# Fitting a minibinder to a Rhodococcus phosphatase

A tryptophan, the bulkiest of the amino acids, sat in a loop at the binding site of this Rhodococcus phosphatase. Nearby were helical alanine and leucine side chains, a few charged groups and a loop carrying a proline and a histidine. A 76-residue minibinder was modelled against this surface and changed one residue at a time.

Target sequence: MNTRIASPHRETTRLTVSTGNYRTDAAAVIFDLDGVLVDSHPQIDRALQQWAHSRDVDLRTWRQEAHALTDPEFIALVAPHLDMKTETDALRSIEYSLAGTTRAHRGAQQTYGKIPHDLRCIVTSGSRSTVLRRINSAKLPSPRILVAAEDVRYGKPHPEPYLLALEHLRASATEVVVVEDSPAGARAARAAGLAVIGIAETESIRQNLLEEAVVDCIPDLSFLTVTPRSSQSHPDCEGALPRD

Starting binder: MKKLSKEEFYQAFKKAFEEFPPKQISALAYAVDKHPEEFTEEEKEFVRSVYKRGRIDTDEEFERFFELVWREYQKQ

Here is the predicted structure of the unmutated complex.
């Protein structure tokens, strides 16, 4: 006999996600990569300087956007007249060559690694090959679900990357939480209907993310707790239901 | 460090646009979103409409789009 007492939560919310100021039950967690799981912004900056220098491209207005936009969208932003395929390939080659020294962001190995692999996902503006190299260099588990720049027509802040991730997770947006460090990424996730926890190392970054209606900001992943919920749907671990 | 003339830029941009139209569209839409105070309401509506649609439908729209791209490029 299988006495099924349906828990108030559905079997799709198998995680508890909490910060100091926010707590929710979730079916999955979606992580941005750069600046969230891996400490790669300096490497991205170096790649951009190298690419731009040989092309006389001035990055002063848009340099920070490279961390959130796909390479071709960033190139279109700073140098819309250059040959997109040639320059995207060139920038990606430089990024790939620098990716092998990438380190995990604080708390990433403990937080991301503890989540069952079917309940976590990475959504990144980076190219697939570079991202996989960064993940491997950072000694993080390979993602079962990865949405990379090549998988989408429009990158962040368009919701498409996050909508595609939800499709792969087979989850409702209301049951999934995103962790992001960029306003463009937070806007993309919010536009897809997802709650966002911001990673903000400075007050300036925190204020920019709060403008995107994130539910909380934390300095790094050591402030995020993700634990499996009990699979028991019976109150009998602590109480029985009446029988008929 | 020689800037292209407007005509040289136009010819290069037209070729680059045809290669990856969604990327060029999303880039200008991002600039509008980031600095909306630098655009008129008519310009914002135009760019946002092109972005939602995901394409440019007429030569007139392309010329309007190019003028905004050129203006943004000159700010650099």
């Amino acid at each position: 006999m299988n006495t099924r007492i349906a828990s108030p939560h559905r079997e799709t919310t198998r995680l508890t996600v909490s910060t100091g100021n926010y707590r929710t039950d979730a079916a999955a967690v979606i992580f941005d990569l750069d600046g969230v799981l891996v400490d790669s912004h300096p490497q991205i900056d170096r790649a951009l300087q190298q690419w731009a220098h040989s092309r006389d491209v001035d990055l002063r207005t848009w340099r920070q956007e490279a961390h959130a936009l796909t390479d071709p969208e960033f190139i279109a932003l700073v140098a819309p007249h250059l040959d997109m395929k040639t320059e995207t390939d060139a920038l990606r080659s430089i990024e790939y060559s620098l990716a092998g020294t990438t380190r995990a962001h604080r708390g990433a190995q403990q937080t991301y690694g503890k989540i069952p692999h079917d309940l976590r996902c990475i959504v990144t503006s980076g190219s697939r090959s570079t991202v996989l190299r960064r993940i491997n260099s950072a000694k993080l588990p390979s993602p079962r679900i990865l949405v990379a720049a090549e998988d989408v027509r429009y990158g962040k802040p368009h919701p498409e990357p996050y909508l595609l991730a939800l499709e792969h997770l087979r989850a409702s947006a209301t049951e999934v939480v995103v962790v992001e460090d960029s306003p463009a990424g937070a806007r993309a996730a919010r536009a897809a209907g997802l709650a966002v926890i911001g990673i903000a190392e400075t007050e300036s970054i925190r204020q920019n993310l709060l403008e995107e209606a994130v539910v909380d900001c934390i300095p790094d992943l050591s402030f995020l707790t993700v634990t499996p919920r009990s699979s028991q749907s019976h109150p009998d671990c602590e109480g029985a239901l009446p029988r008929d | 460090m020689k800037k292209l003339s407007k005509e040289e830029f136009y010819q290069a941009f037209k070729k680059a646009f045809e290669e990856f139209p969604p990327k060029q569209i999303s880039a200008l839409a991002y600039a509008v979103d980031k600095h909306p105070e630098e655009f008129t309401e008519e310009e914002k509506e135009f760019v946002r409409s092109v972005y939602k649609r995901g394409r440019i439908d007429t030569d007139e729209e392309f010329e309007r789009f190019f003028e905004l791209v050129w203006r943004e490029y000159q700010k650099q």

Every structure and binding outcome here was predicted by computer, and none was measured. Each design was compared with the parent sequence, meaning the best binder up to that point.

## Design 1: F9N

F9, in the binder's first helix, lay against the target's P80 and H81. The prediction was that asparagine here would weaken binding severely. The variant had no reliable placement on the target, perhaps because a small polar amide could not cover those two rings as phenylalanine had.

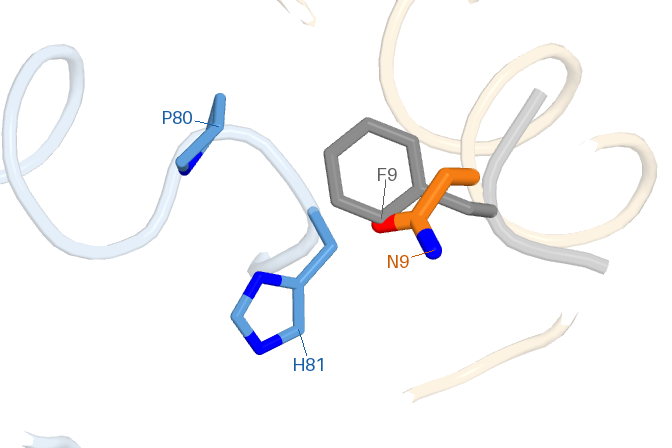
F9N beside target P80 and H81, with the old side chain in gray, the new one in orange and target residues in blue. Only one of the repeated predictions is pictured each time, with dashes for its possible hydrogen bonds; the text follows the consensus of the predictions, so the two can differ.

## Design 2: F9Q

The same phenylalanine, resting on target P80 and H81, became glutamine. Relative to the parent sequence, F9Q was predicted to strongly disfavor complex formation. Again no dependable binding arrangement emerged. The longer amide fared as badly as the shorter, suggesting that the position needed a broad, nonpolar surface.

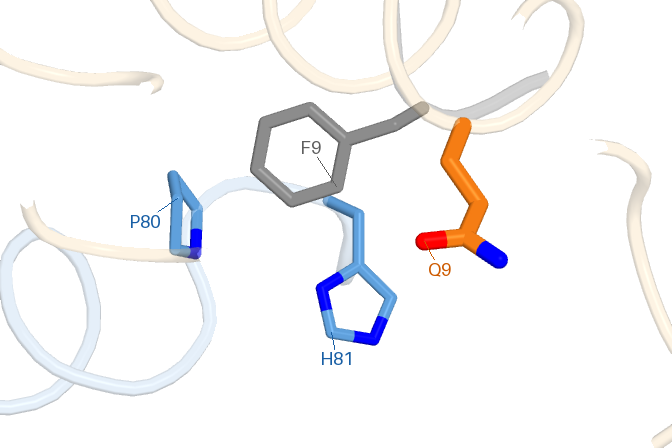
F9Q with target P80 and H81.

## Design 3: D33E

D33, in the binder's second helix, formed a salt bridge with the target's R187. With glutamate, the computed interface was worse than that of the parent sequence. The salt bridge survived, but binder A16, E19 and G54 each lost a contact. The longer side chain may have shifted the fit, though the local contacts offered no clear explanation.

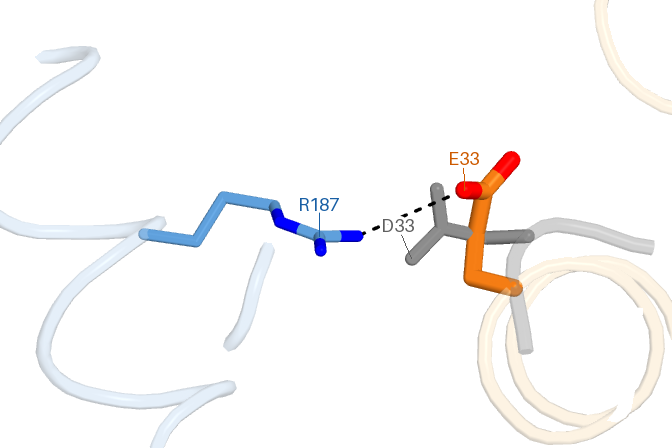
D33E with target R187.

## Design 4: Q76Y

The binder's last residue, Q76, touched the target's V78 and hydrogen-bonded to its backbone. Following mutation to tyrosine, the complex showed impaired binding in the model. Y76 still touched V78, but its hydrogen bonds now went to target R63 and, backbone to backbone, D58. Binder E19, F20 and K23 each lost a contact while K34 gained one, so the new bonds may have come at a cost elsewhere.

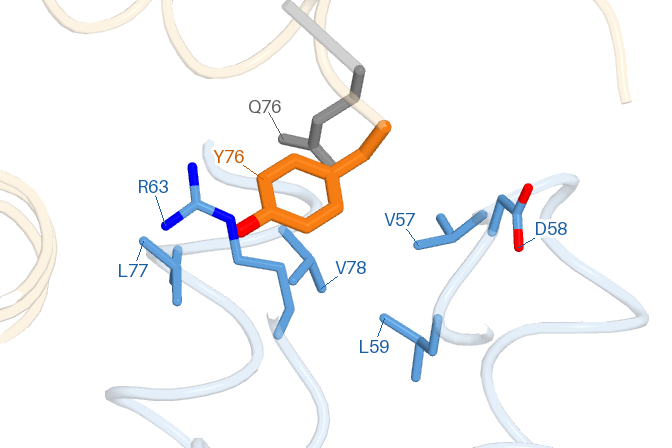
Q76Y with target D58, R63, V78 and their neighbors.

## Design 5: A12G

A12, in the first helix, leaned on the target's H81. In this binder, glycine there did little to alter predicted binding, and the parent sequence stayed. G12 only grazed target P80 and H81, and a few contacts elsewhere disappeared. The alanine methyl group apparently contributed little.

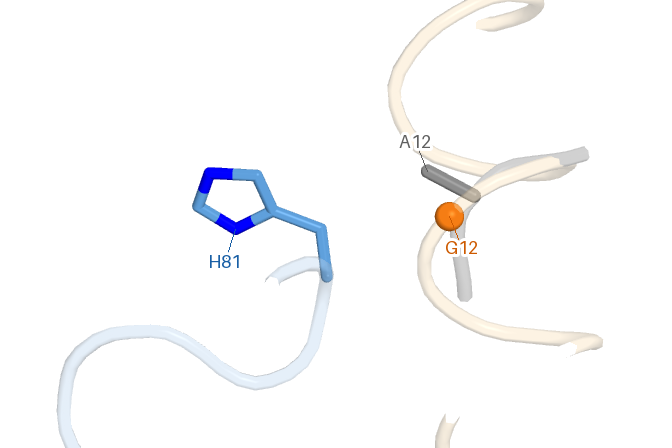
A12G with target H81.

## Design 6: P22L

P22, at the start of the second helix, sat against the target's R153 and Y154. The P22L variant looked like a much worse binder than the parent sequence in the prediction. Despite its size, leucine hardly reached either residue. Proline's compact ring probably suited this spot, and its rigid backbone may have helped set up the helix.

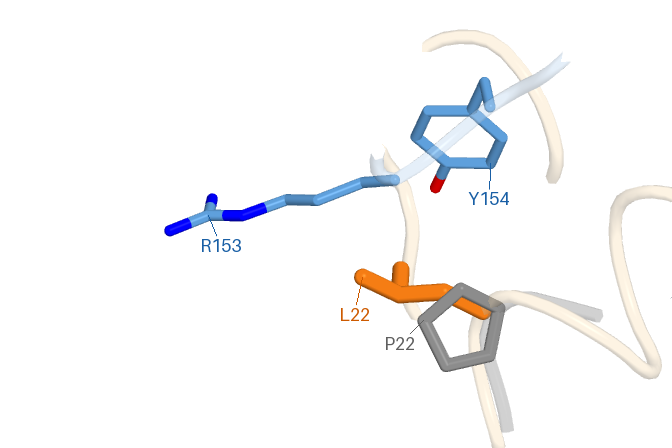
P22L with target R153 and Y154.

## Design 7: Y30L

Y30 reached from the second helix to the target's W62, E65, L69, L77 and P157, and hydrogen-bonded to E65. Leucine in its place was expected to weaken binding greatly. Of those partners, only L69 remained. A shorter side chain with no hydroxyl presumably could neither span this largely nonpolar patch nor satisfy the glutamate.

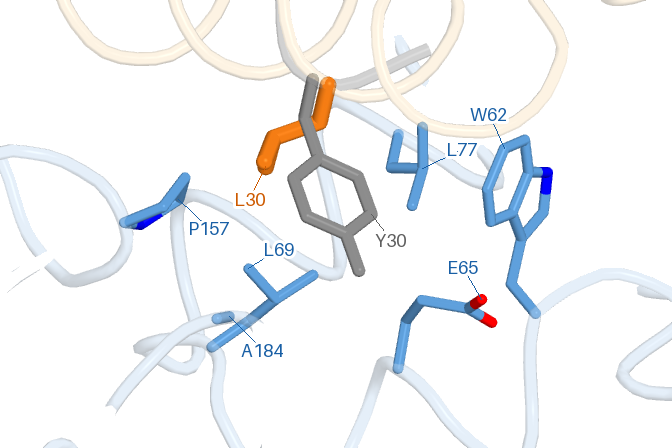
Y30L with target W62, E65, L69, L77, P157 and A184.

## Design 8: Q24L

Q24, in the second helix, rested on the target's A76 and P80 and hydrogen-bonded to the P80 backbone. Compared with the parent sequence, Q24L seemed in the model to disfavor complex formation heavily. The binder could not be placed with confidence. Leucine's branched, wholly nonpolar end may have been a poor match for a spot with an exposed backbone group.

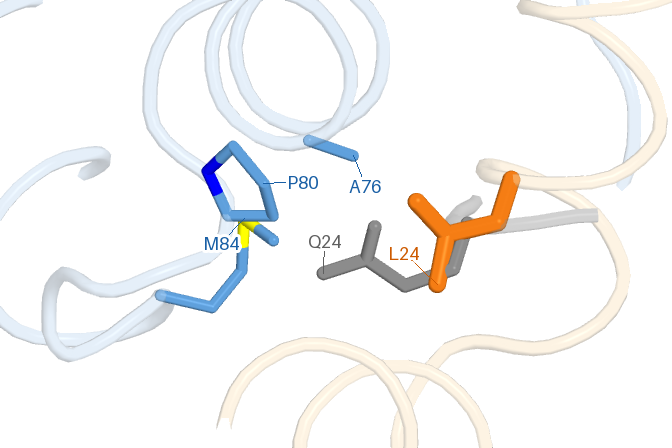
Q24L with target A76, P80 and M84.

## Design 9: Q24H

The same glutamine, with its hold on target A76 and P80, became histidine. The predicted interface was better than that of the parent sequence. H24 kept both partners and added target M84, although the hydrogen bond to P80 was gone. That bond was therefore unlikely to be essential, and a flat, polar ring may simply have fitted where leucine did not.

Binder A16, E19 and G54 lost the same contacts as with D33E, making those losses a poor guide to outcome. Q24H was carried forward.

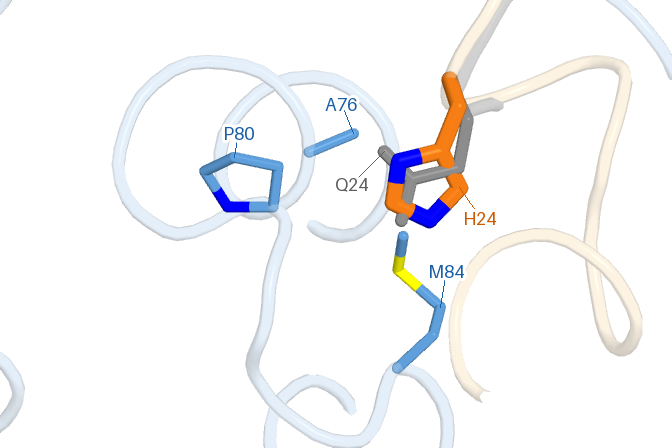
Q24H with target A76, P80 and M84.

## Design 10: K23L

In the new parent sequence, K23 of the second helix touched the target's P72 and hydrogen-bonded to the backbone of R153. Following mutation to leucine, the modelled complex showed about the same binding, so lysine stayed. L23 traded the hydrogen bond for wider packing, across target P72, E73, A76 and M84. Binder M1, F20 and P22 each lost a contact, which may have offset any gain.

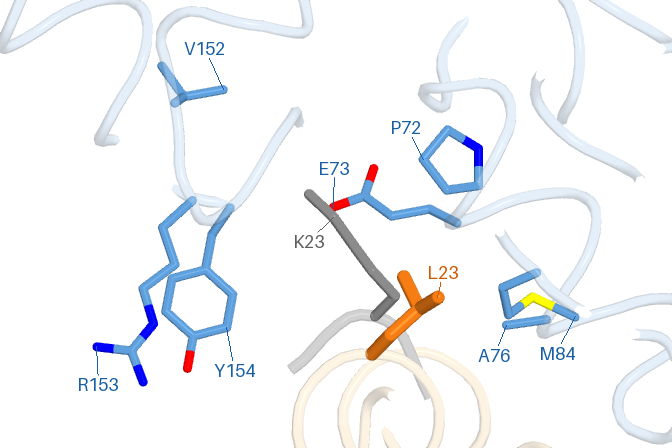
K23L with target P72, E73, A76, M84, R153 and their neighbors.

## Design 11: A16S

A16, in the first helix, by now only skimmed the target's P80, H81 and L82. In this binder, serine boosted predicted binding, and A16S joined the parent sequence. S16 made only glancing contact with target P80, L82 and M84. A small hydroxyl could suit the backbone groups of that loop, but the contacts in this model did not account for the gain.

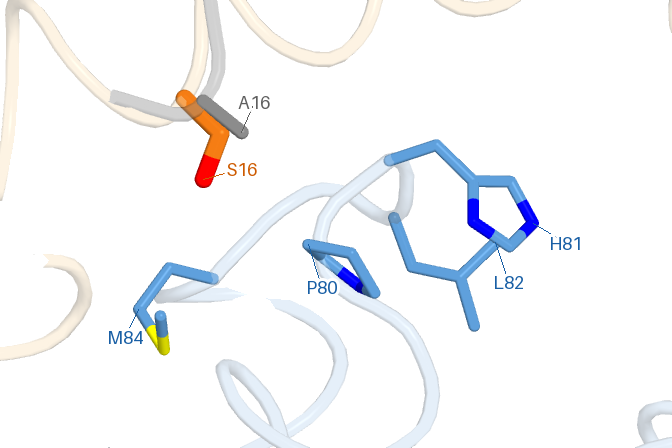
A16S with target P80, H81, L82 and M84.

## Design 12: M1L

The binder's first residue, M1, brushed the target's D56. As modelled, the M1L variant looked like neither a better nor a worse binder than the parent sequence, and it was not kept. L1 made no consistent contact with the target, as might be expected of a loose chain end.

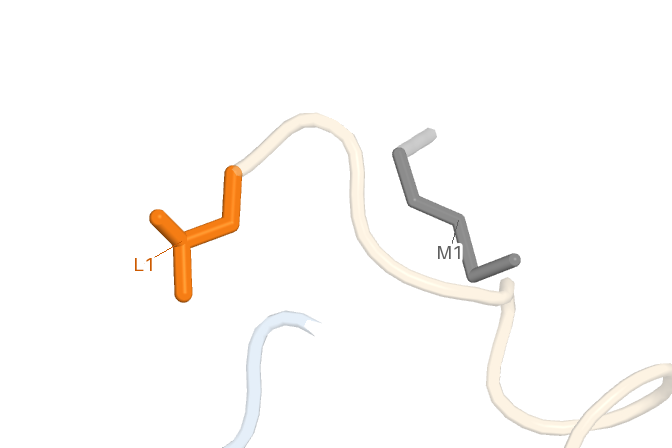
M1L, with the old binder laid onto the new pose and no target residue close enough to be drawn.

## Design 13: S26I

S26, in the second helix, lay against the target's E73 and Y154 and hydrogen-bonded to E73. The prediction was that isoleucine would weaken binding sharply. No trustworthy complex emerged. The mutation probably crowded a tight space while putting a greasy group beside the glutamate.

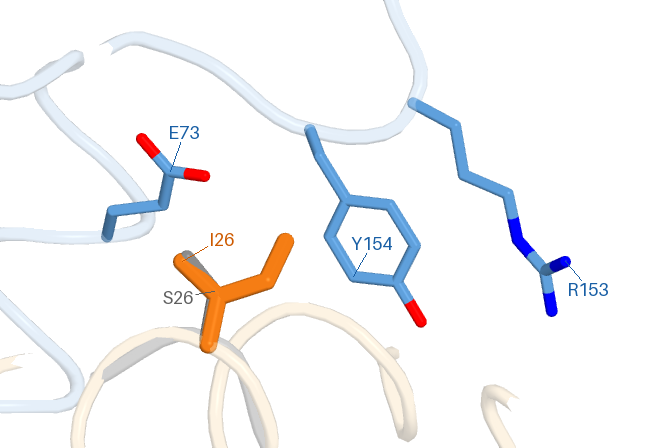
S26I laid onto the earlier design's pose, with target E73, R153 and Y154.

## Design 14: I25P

I25, also in the second helix, had only a faint contact with the target's Y154. Relative to the parent sequence, proline there was computed to disfavor complex formation. P25 had no lasting target contact. With so little to lose directly, the likelier cause was the backbone, since proline lacks an amide hydrogen and can distort a helix.

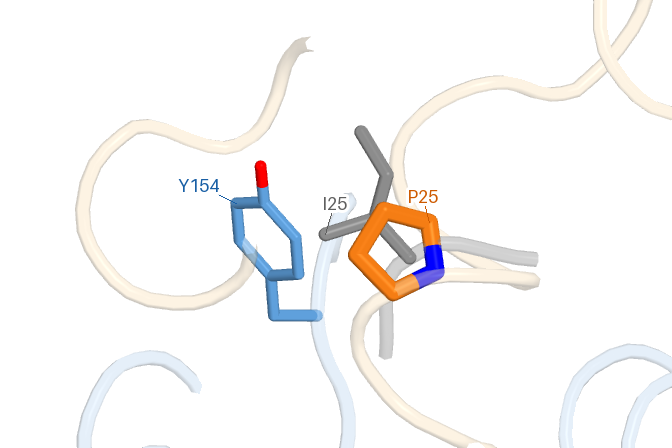
I25P with target Y154.

## Design 15: E72D

E72, in the binder's fourth helix, sat just within reach of the target's W62. With aspartate, the predicted interface was roughly equal to that of the parent sequence, which was retained. D72 was similarly marginal, though binder Y73 gained a contact with target P80. At this edge of the interface, the length of the acid seemed unimportant.

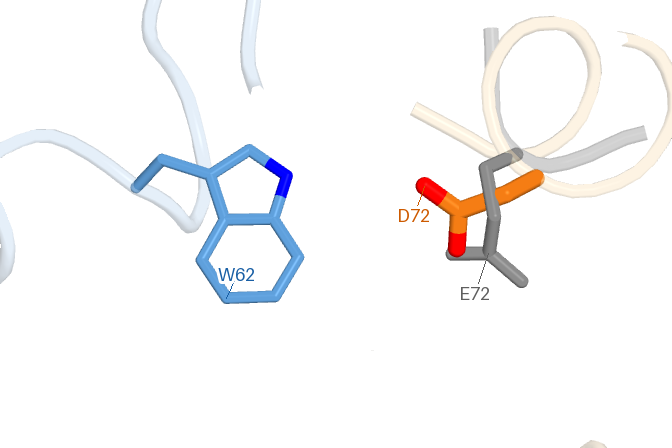
E72D with target W62.

## Design 16: A27I

A27, midway along the second helix, nestled against the target's A76 and L77. Following mutation to isoleucine, the complex showed badly impaired binding in the prediction. The binder found no convincing position. Both partners were nonpolar, so the trouble was probably size, with a branched side chain wedged into room enough for a methyl group.

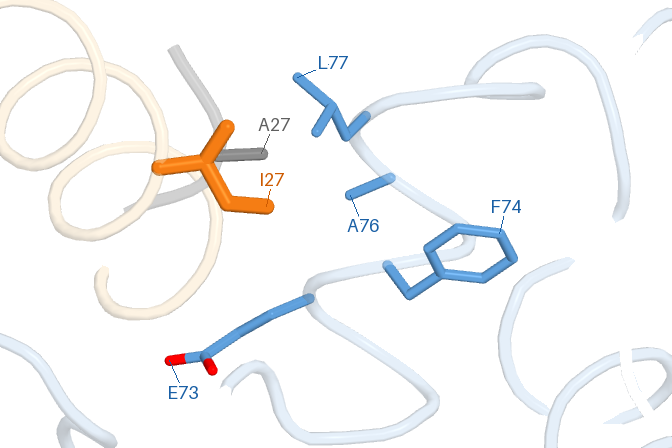
A27I with target E73, F74, A76 and L77.

## Design 17: K23A

K23, which touched target P72 and hydrogen-bonded to the R153 backbone, was cut back to alanine. In this binder, the mutation boosted predicted binding, and it was kept. A23 sat against target P72 and E73. Binder E19 regained its contacts with target M84 and K85, while F20 lost its own and S26 lost target Y154. Leucine had touched more without helping, so a small residue may have let the binder settle more comfortably.

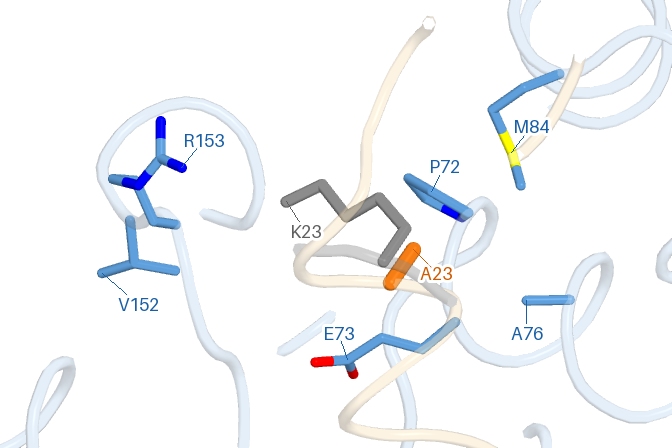
K23A with target P72, E73, A76, M84, V152 and R153.

## What this target wants

The best design combined Q24H, A16S and K23A. It had a confidently modelled interface and was predicted to bind far better than the starting binder.

Final binder: MKKLSKEEFYQAFKKSFEEFPPAHISALAYAVDKHPEEFTEEEKEFVRSVYKRGRIDTDEEFERFFELVWREYQKQ

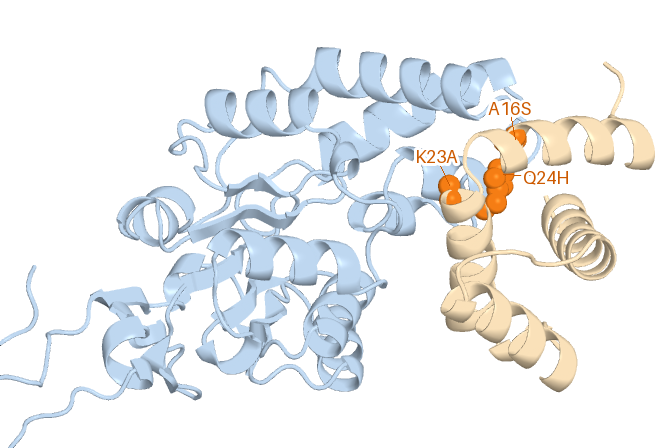
The final complex, with the target in pale blue, the binder in pale orange and side chains that differ from the start as orange spheres.

The predictions favored an interface centered on the binder's second helix. Y30 supplied a large ring beside target W62, L69 and P157, plus a hydroxyl for E65. Histidine suited position 24, across target A76, P80 and M84, and proline suited position 22, against R153 and Y154. Small side chains did best in between: alanine at 23 and 27, and serine at 26. Aspartate was preferred to glutamate at 33, opposite target R187.

In the first helix, the predictions favored phenylalanine at 9, against target H81, and serine at 16, which in the final model hydrogen-bonded to the backbone of target L82. At the tail, glutamine beside target V78 fared better than tyrosine. Binder positions 1, 12 and 72 tolerated the modest changes tried.

The changes to avoid, according to these models, were amides at 9, leucine at 22, 24 or 30, isoleucine at 26 or 27, and proline at 25. Overall, the predictions favored rings against the target's nonpolar patches and small residues where the two proteins came closest.